Engineer: The target is a beta-lactamase from Campylobacter mucosalis: MRILLVCFAIFAISFGQNLDDKFRQAVRAFNDANCTEAAKIYEELVEKGHIEAIYNYAWMREKASCVEGDYKDAISLYERAIKEGDDRIKALASYRMGLLFATGRGVEQNVTQAKEFWQTSENLGYAQASYSLGMLYYQGMDGKKDENIAREYFKKACQSGVKQACVFSEKIGK

The starting minibinder is: MTEEDREVLREAAEVEPNPAVTRRIIREYRRRSPDGSVSLRLYVRLILSDEQGDRRNGRRALLDREAA

Backbone model:
Amino acid sequence: MRILLVCFAIFAISFGQNLDDKFRQAVRAFNDANCTEAAKIYEELVEKGHIEAIYNYAWMREKASCVEGDYKDAISLYERAIKEGDDRIKALASYRMGLLFATGRGVEQNVTQAKEFWQTSENLGYAQASYSLGMLYYQGMDGKKDENIAREYFKKACQSGVKQACVFSEKIGK
Amino acid sequence: MTEEDREVLREAAEVEPNPAVTRRIIREYRRRSPDGSVSLRLYVRLILSDEQGDRRNGRRALLDREAA
């Protein structure tokens, strides 16, 4: 019993390290513009459930980068990344989902759903989501503008390093 | 091309020097977002910001292992 449990644990550790080695190889291939190699390794990692690879491949499918673009596939992969990822992955994938819903790319446009995704991302500490929420309140959602709320979101994003948000924070304050 | 389209195109020129980029985004908006729940101006600002971020970051736009 204990020998089998120890062997199972050693096998599981080695399997996870193997996928992480392949992930590093995929990142290098992508960075070197070896798109055929990058796509092949990412597709394998996605099939095997490697979460960071699922997020990166979703982005590649969204942007048509190294692979043929497919917004619906990207959404499905981002949903998996949100469900199974850690807080950093959840924040990033939620931010991307907010943009896709706000723009109607791969889904029917839905600004309420976009706001919910960006709020999730912002609550997890992703500064770009604060910028997008600022833009939403600055332009109005369903005809409702709130420049005071927008300014607070832009200020938060600015303080976290989103330089474009600093411009809007100052503009609205004046 | 509507007057709204022309206004948004003029405003976008402040941050996007290639007007063909903004015109493409406007055409996409007109195709995808007929109900107006997100304004043309907001749509253009969101997509320009995202695409310009991609251009600044290049191949580093993907989540790297340490930043994830």
């Amino acid at each position: 019993m204990r020998i089998l449990l120890v062997c199972f644990a050693i096998f599981a550790i080695s399997f996870g390290q193997n996928l992480d080695d392949k992930f590093r190889q995929a990142v290098r291939a992508f960075n070197d513009a070896n798109c055929t190699e990058a796509a092949k390794i990412y597709e394998e990692l996605v099939e095997k459930g490697h979460i960071e690879a699922i997020y990166n491949y979703a982005w590649m499918r969204e942007k048509a980068s190294c692979v043929e673009g497919d917004y619906k596939d990207a959404i499905s992969l981002y949903e998996r990344a949100i469900k199974e990822g850690d807080d950093r992955i959840k924040a990033l994938a939620s931010y991307r989902m907010g943009l896709l819903f706000a723009t109607g790319r791969g889904v029917e446009q839905n600004v309420t759903q976009a706001k919910e995704f960006w709020q999730t991302s912002e609550n997890l500490g992703y500064a770009q989501a604060s910028y997008s929420l600022g833009m939403l309140y600055y332009q109005g959602m369903d005809g409702k503008k709130d420049e005071n709320i927008a300014r607070e979101y832009f200020k938060k994003a600015c303080q976290s390093g989103v330089k474009q948000a600093c411009v809007f924070s100052e503009k609205i304050g004046k | 091309m509507t007057e709204e389209d022309r206004e948004v195109l003029r405003e976008a020129a402040e941050v996007e020097p290639n007007p063909a980029v903004t015109r493409r985004i406007i055409r996409e908006y007109r195709r995808r977002s007929p109900d107006g729940s997100v304004s043309l101006r907001l749509y253009v600002r969101l997509i320009l910001s995202d695409e310009q971020g991609d251009r600044r970051n290049g191949r580093r736009a993907l989540l790297d292992r340490e930043a994830a």

Where does it sit?

Analyst: Its third helix lies along target helices bearing Arg96, Leu99 and Met135, and its tail reaches the target's Tyr55 and Trp59. Nothing here is made or tested; structures and outcomes alike are computed. Edited residues are the binder's, their partners the target's, and the reference is the best design so far.

Engineer: The first round changes arginine 45 to lysine and alanine 68 to valine. Arg45 rests on Met135; Ala68 grazes Arg88. True or false: predicted binding weakens.

Analyst: False; it barely shifts. Lys45 keeps Met135 and adds Gln139, while Val68 has no steady partner. One long, positive side chain apparently substitutes for another.

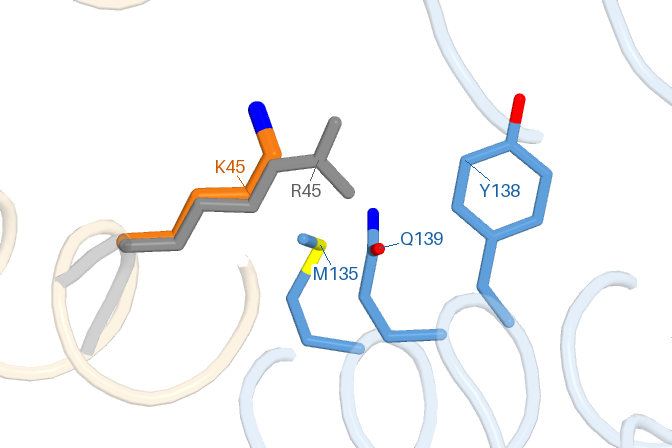
Arginine 45 to lysine near Met135 and Gln139, with the old side chain gray, the new orange and target residues blue. In every panel, a dashed line is a polar contact in that particular model; the text goes by what most predictions agree on, which may be fewer bonds.

Engineer: Would one anticipate lower predicted affinity from arginine 56 to asparagine and alanine 67 to leucine? The originals brush Gln164 and Arg88, respectively.

Analyst: No, comparable binding is predicted. Asn56 loses touch and Leu67 still skims Arg88, so both seem peripheral.

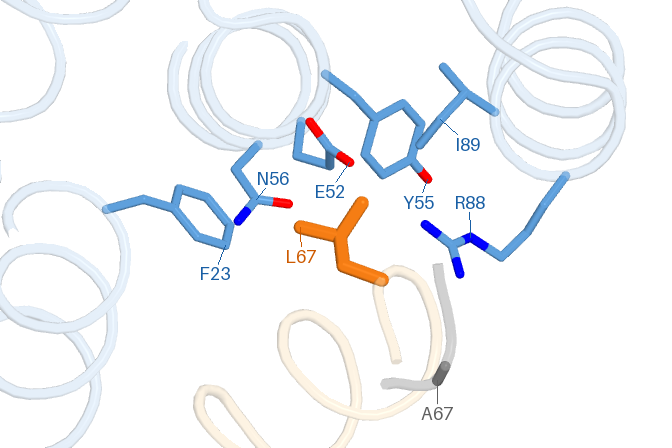
Alanine 67 to leucine near Arg88 and Ile89.

Engineer: Next, aspartate 50 to methionine and leucine 62 to valine. Asp50 forms salt bridges with Lys63 and Arg96; Leu62 contacts Phe30, Asn56, Trp59 and Met60. What affinity change is expected?

Analyst: A large predicted decrease. Met50 lies against Arg96 and Leu99 without salt bridges, and Val62 loses Met60. A greasy group probably suits that charged patch poorly, though neither edit is isolated.

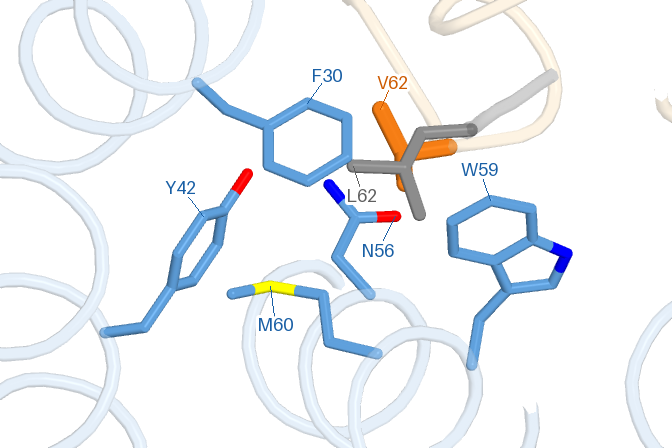
Leucine 62 to valine near Phe30, Trp59 and Met60.

Engineer: Now aspartate 50 to arginine, at that same patch, and leucine 63 to isoleucine. Leu63 touches Tyr55 and Leu92. True or false: predicted binding falls below the reference.

Analyst: True, far below. No reliable pose emerges, so repulsion of Arg50 by Lys63 and Arg96 is only a guess.

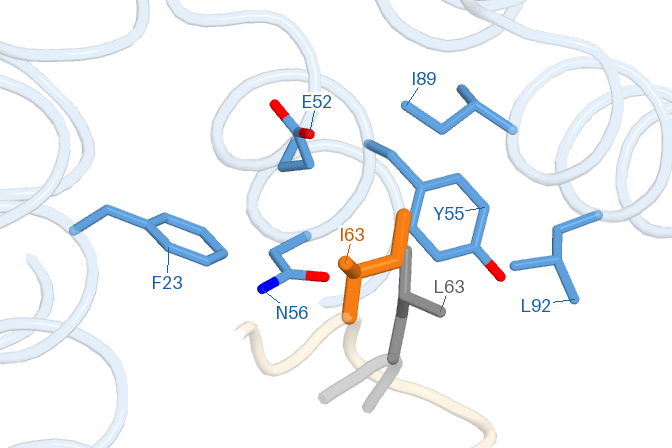
Leucine 63 to isoleucine near Tyr55 and Leu92.

Engineer: Good or bad for predicted binding: leucine 42 to arginine and isoleucine 47 to tyrosine? Leu42 contacts Met135, Leu136 and Gln139; Ile47 contacts Thr103.

Analyst: Bad, the predictions say. Arg42 hydrogen-bonds to Gln139's backbone, Tyr47 meets Leu99, and the pose shifts, breaking binder Glu28's salt bridge with Arg105. The larger side chains may not fit.

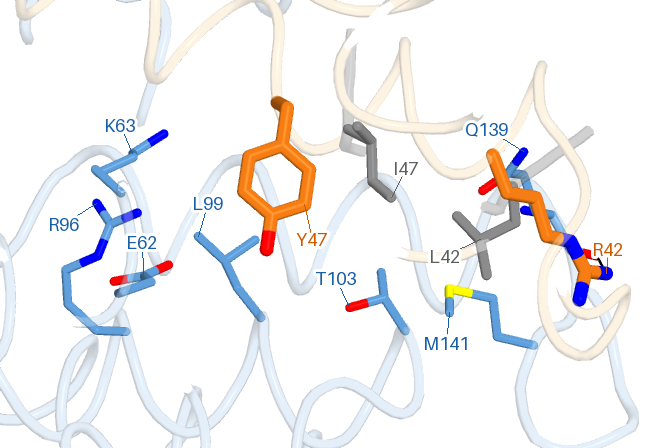
Leucine 42 to arginine and isoleucine 47 to tyrosine, with Leu99, Thr103 and Gln139.

Engineer: Could leucine 42 to alanine and arginine 45 to phenylalanine boost modelled binding? Both originals touch Met135.

Analyst: Yes, a gain is predicted, making this the reference. Ala42 fits against Met135, Gln139 and Met141, and Phe45 against Met135 and Phe168. A small residue beside an aromatic ring plausibly suits this largely nonpolar surface.

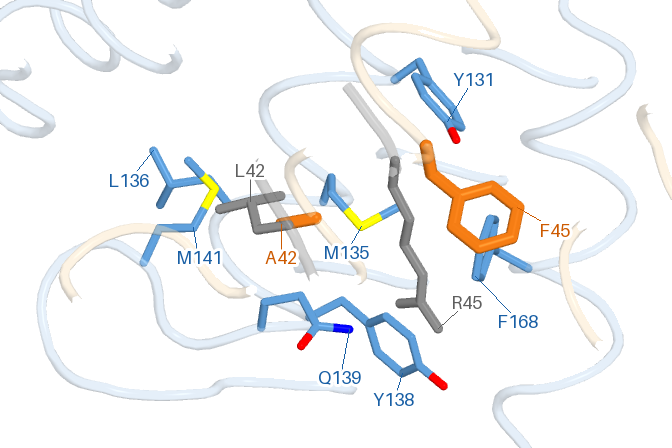
Leucine 42 to alanine and arginine 45 to phenylalanine, with Met135, Met141 and Phe168.

Engineer: Take arginine 23 to glutamate and glycine 53 to arginine, where neither original has steady target contact. True or false: predicted binding weakens.

Analyst: False; it hardly moves. Glu23 stays uninvolved, and Arg53 hydrogen-bonds to Tyr126, perhaps too near the rim to matter.

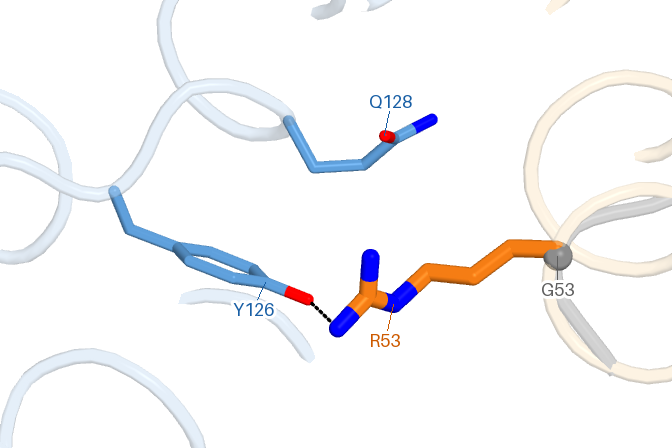
Glycine 53 to arginine near Tyr126 and Gln128.

Engineer: Would one anticipate a drop in computed affinity from glutamate 28 to isoleucine and leucine 63 to alanine? Glu28 pairs with Arg105; Leu63 contacts Glu52, Tyr55, Ile89 and Leu92.

Analyst: No, similar binding is expected. The salt bridge goes, while Ala63 retains Tyr55 and a backbone hydrogen bond to Asn56. Neither original side chain seems essential.

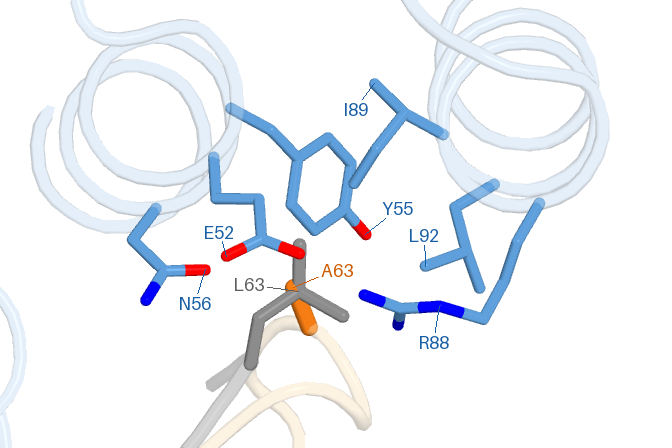
Leucine 63 to alanine near Tyr55, Asn56 and Leu92.

Engineer: What affinity change is expected from arginine 41 to tyrosine and leucine 48 to methionine? Arg41 leans on Gln139; Leu48 grazes Gln164.

Analyst: A predicted increase, and this becomes the reference. Tyr41 spans Met135, Tyr138, Gln139 and Phe168, while Met48 still only brushes Gln164. The ring's broader packing is the likelier cause, though it isn't isolated.

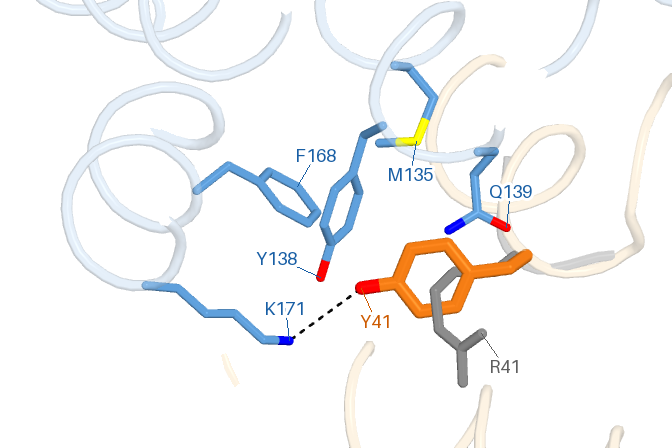
Arginine 41 to tyrosine near Met135, Tyr138 and Phe168.

Engineer: This round has leucine 46 to asparagine and isoleucine 47 to leucine. Leu46 touches Trp118, Ser132, Met135 and Met141; Ile47 touches Leu99, Thr103 and Arg105. True or false: predicted binding falls short of the reference.

Analyst: True, by a wide margin. Leu47 keeps those partners, but Asn46 loses both methionines while hydrogen-bonding to Ser132. Placing a polar amide in a greasy pocket is probably costly.

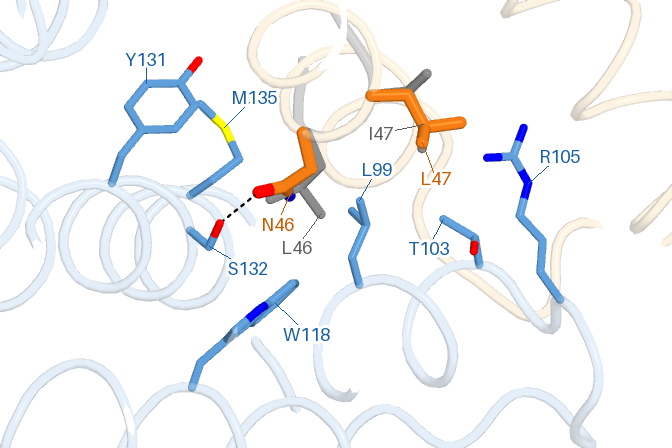
Leucine 46 to asparagine and isoleucine 47 to leucine, with Thr103, Trp118 and Ser132.

Engineer: Good or bad: valine 38 to isoleucine and methionine 48 to alanine? Val38 contacts Gln109 and Met141; Met48 skims Gln164.

Analyst: Neither, as modelled. Ile38 keeps Met141 and Ala48 loses contact. Met48 looks dispensable, which supports Tyr41 as the source of the earlier gain.

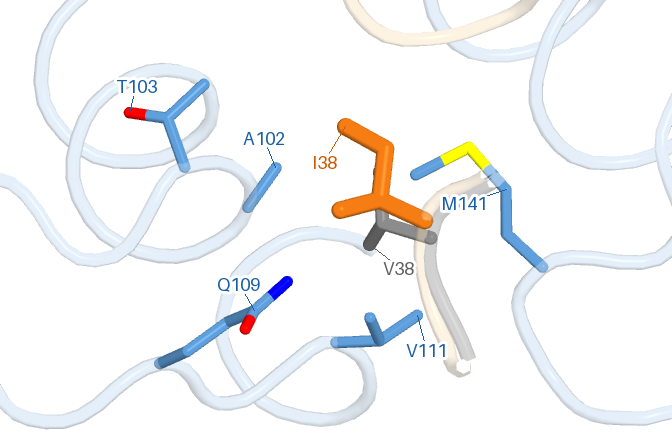
Valine 38 to isoleucine near Gln109 and Met141.

Engineer: Could aspartate 50 to glutamine and glutamine 52 to isoleucine boost modelled binding? Besides its salt bridges, Asp50 hydrogen-bonds to Tyr95; Gln52 bonds to Gln164.

Analyst: No, predicted binding stays level. Gln50 hydrogen-bonds to Arg96, binder Asp54 gains a salt bridge there, and Ile52 rests on Gln164. Position 50 may need a hydrogen-bond acceptor more than a negative charge.

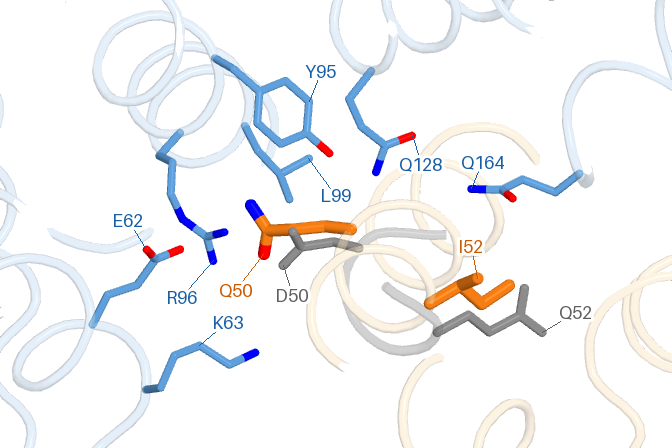
Aspartate 50 to glutamine and glutamine 52 to isoleucine, with Arg96 and Gln164.

Engineer: Consider leucine 46 to methionine, in the Trp118 pocket, and leucine 63 to phenylalanine, beside Tyr55 and Leu92. True or false: predicted binding weakens.

Analyst: False; it is about unchanged. Met46 holds Trp118, Met135 and Met141, and Phe63 keeps leucine's partners. Staying hydrophobic seems sufficient at 46.

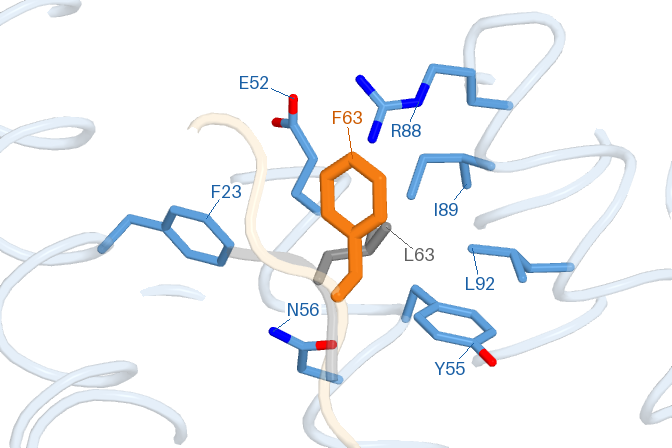
Leucine 63 to phenylalanine near Tyr55, Ile89 and Leu92.

Engineer: Would one anticipate lower predicted affinity from threonine 22 to proline and leucine 62 to proline? Thr22 has no steady partner; Leu62 contacts Phe30, Asn56, Trp59 and Met60.

Analyst: No, better binding is predicted, giving a new reference. Pro62 sits against Tyr55, Asn56 and Trp59, and binder Ala61 moves onto Val27 and Phe30. Proline may stiffen the tail in a favorable shape, though Pro22 could contribute without touching the target.

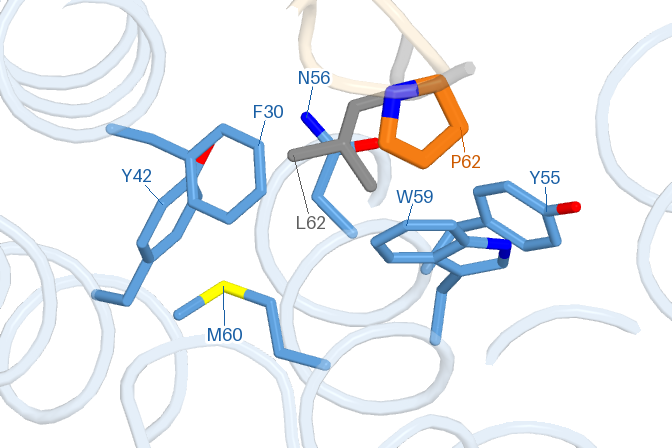
Leucine 62 to proline near Tyr55, Asn56 and Trp59.

Engineer: What affinity change is expected from arginine 59 to lysine and arginine 65 to glutamine? Arg59 hydrogen-bonds to Phe30's backbone; Arg65 pairs with Asp20 and Glu52, near the like-charged Arg24.

Analyst: None to speak of is predicted. Lys59 only grazes Phe30 and Asn31, and Gln65 loses contact. The contacts don't explain why this costs so little.

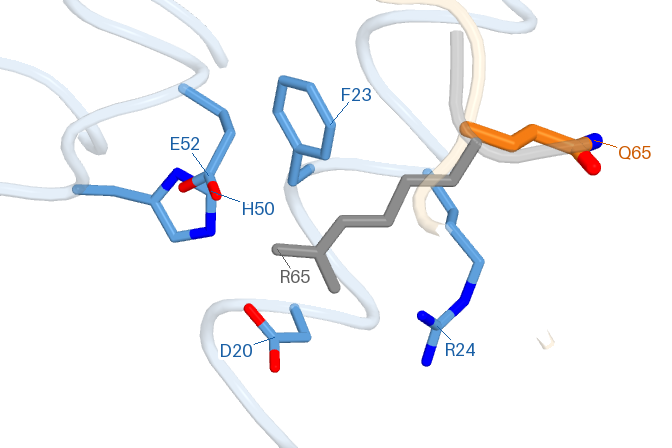
Arginine 65 to glutamine near Asp20, Arg24 and Glu52.

Engineer: Now tyrosine 41 to serine and alanine 42 to glutamate. Tyr41 spans Met135, Tyr138, Gln139 and Phe168; Ala42 meets Met135, Gln139 and Met141. True or false: predicted binding drops below the reference.

Analyst: True, it drops. Ser41 hydrogen-bonds to Gln139 and Glu42 to Leu136's backbone, but the ring's packing is gone, and binder Leu46 loses both methionines. Polar bonds apparently cannot replace that nonpolar contact.

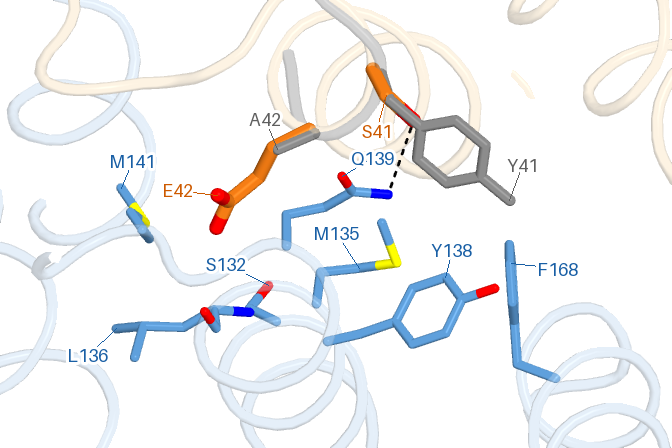
Tyrosine 41 to serine and alanine 42 to glutamate, with Met135, Gln139 and Phe168.

Engineer: Which design is best overall?

Analyst: The reference carrying Pro22, Tyr41, Ala42, Phe45, Met48 and Pro62, predicted to bind far better than the start, with a confidently modelled interface: MTEEDREVLREAAEVEPNPAVPRRIIREYRRRSPDGSVSLYAYVFLIMSDEQGDRRNGRRAPLDREAA

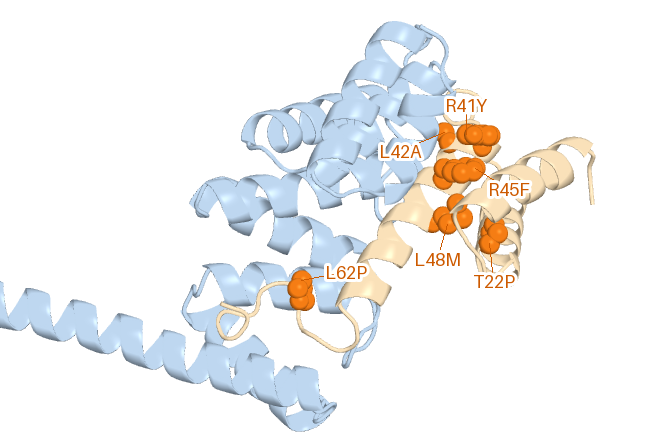
The final complex, target pale blue and binder pale orange, with side chains that differ from the start as orange spheres.

Engineer: So what does this target want?

Analyst: The predictions favor a nonpolar face on the binder's third helix: aromatics at 41 and 45 against the target's Met135 and Phe168, a small residue at 42, and leucine or methionine at 46 beside Trp118. They favor aspartate or glutamine at binder position 50, facing the target's Arg96, and proline at 62 against its Tyr55 and Trp59. Binder positions 48, 59, 63 and 65 look more forgiving.

Since edits come in pairs, individual blame is inferred, but the predictions argue against long charged residues at 42, small polar ones at 41 or 46, and methionine or arginine at 50.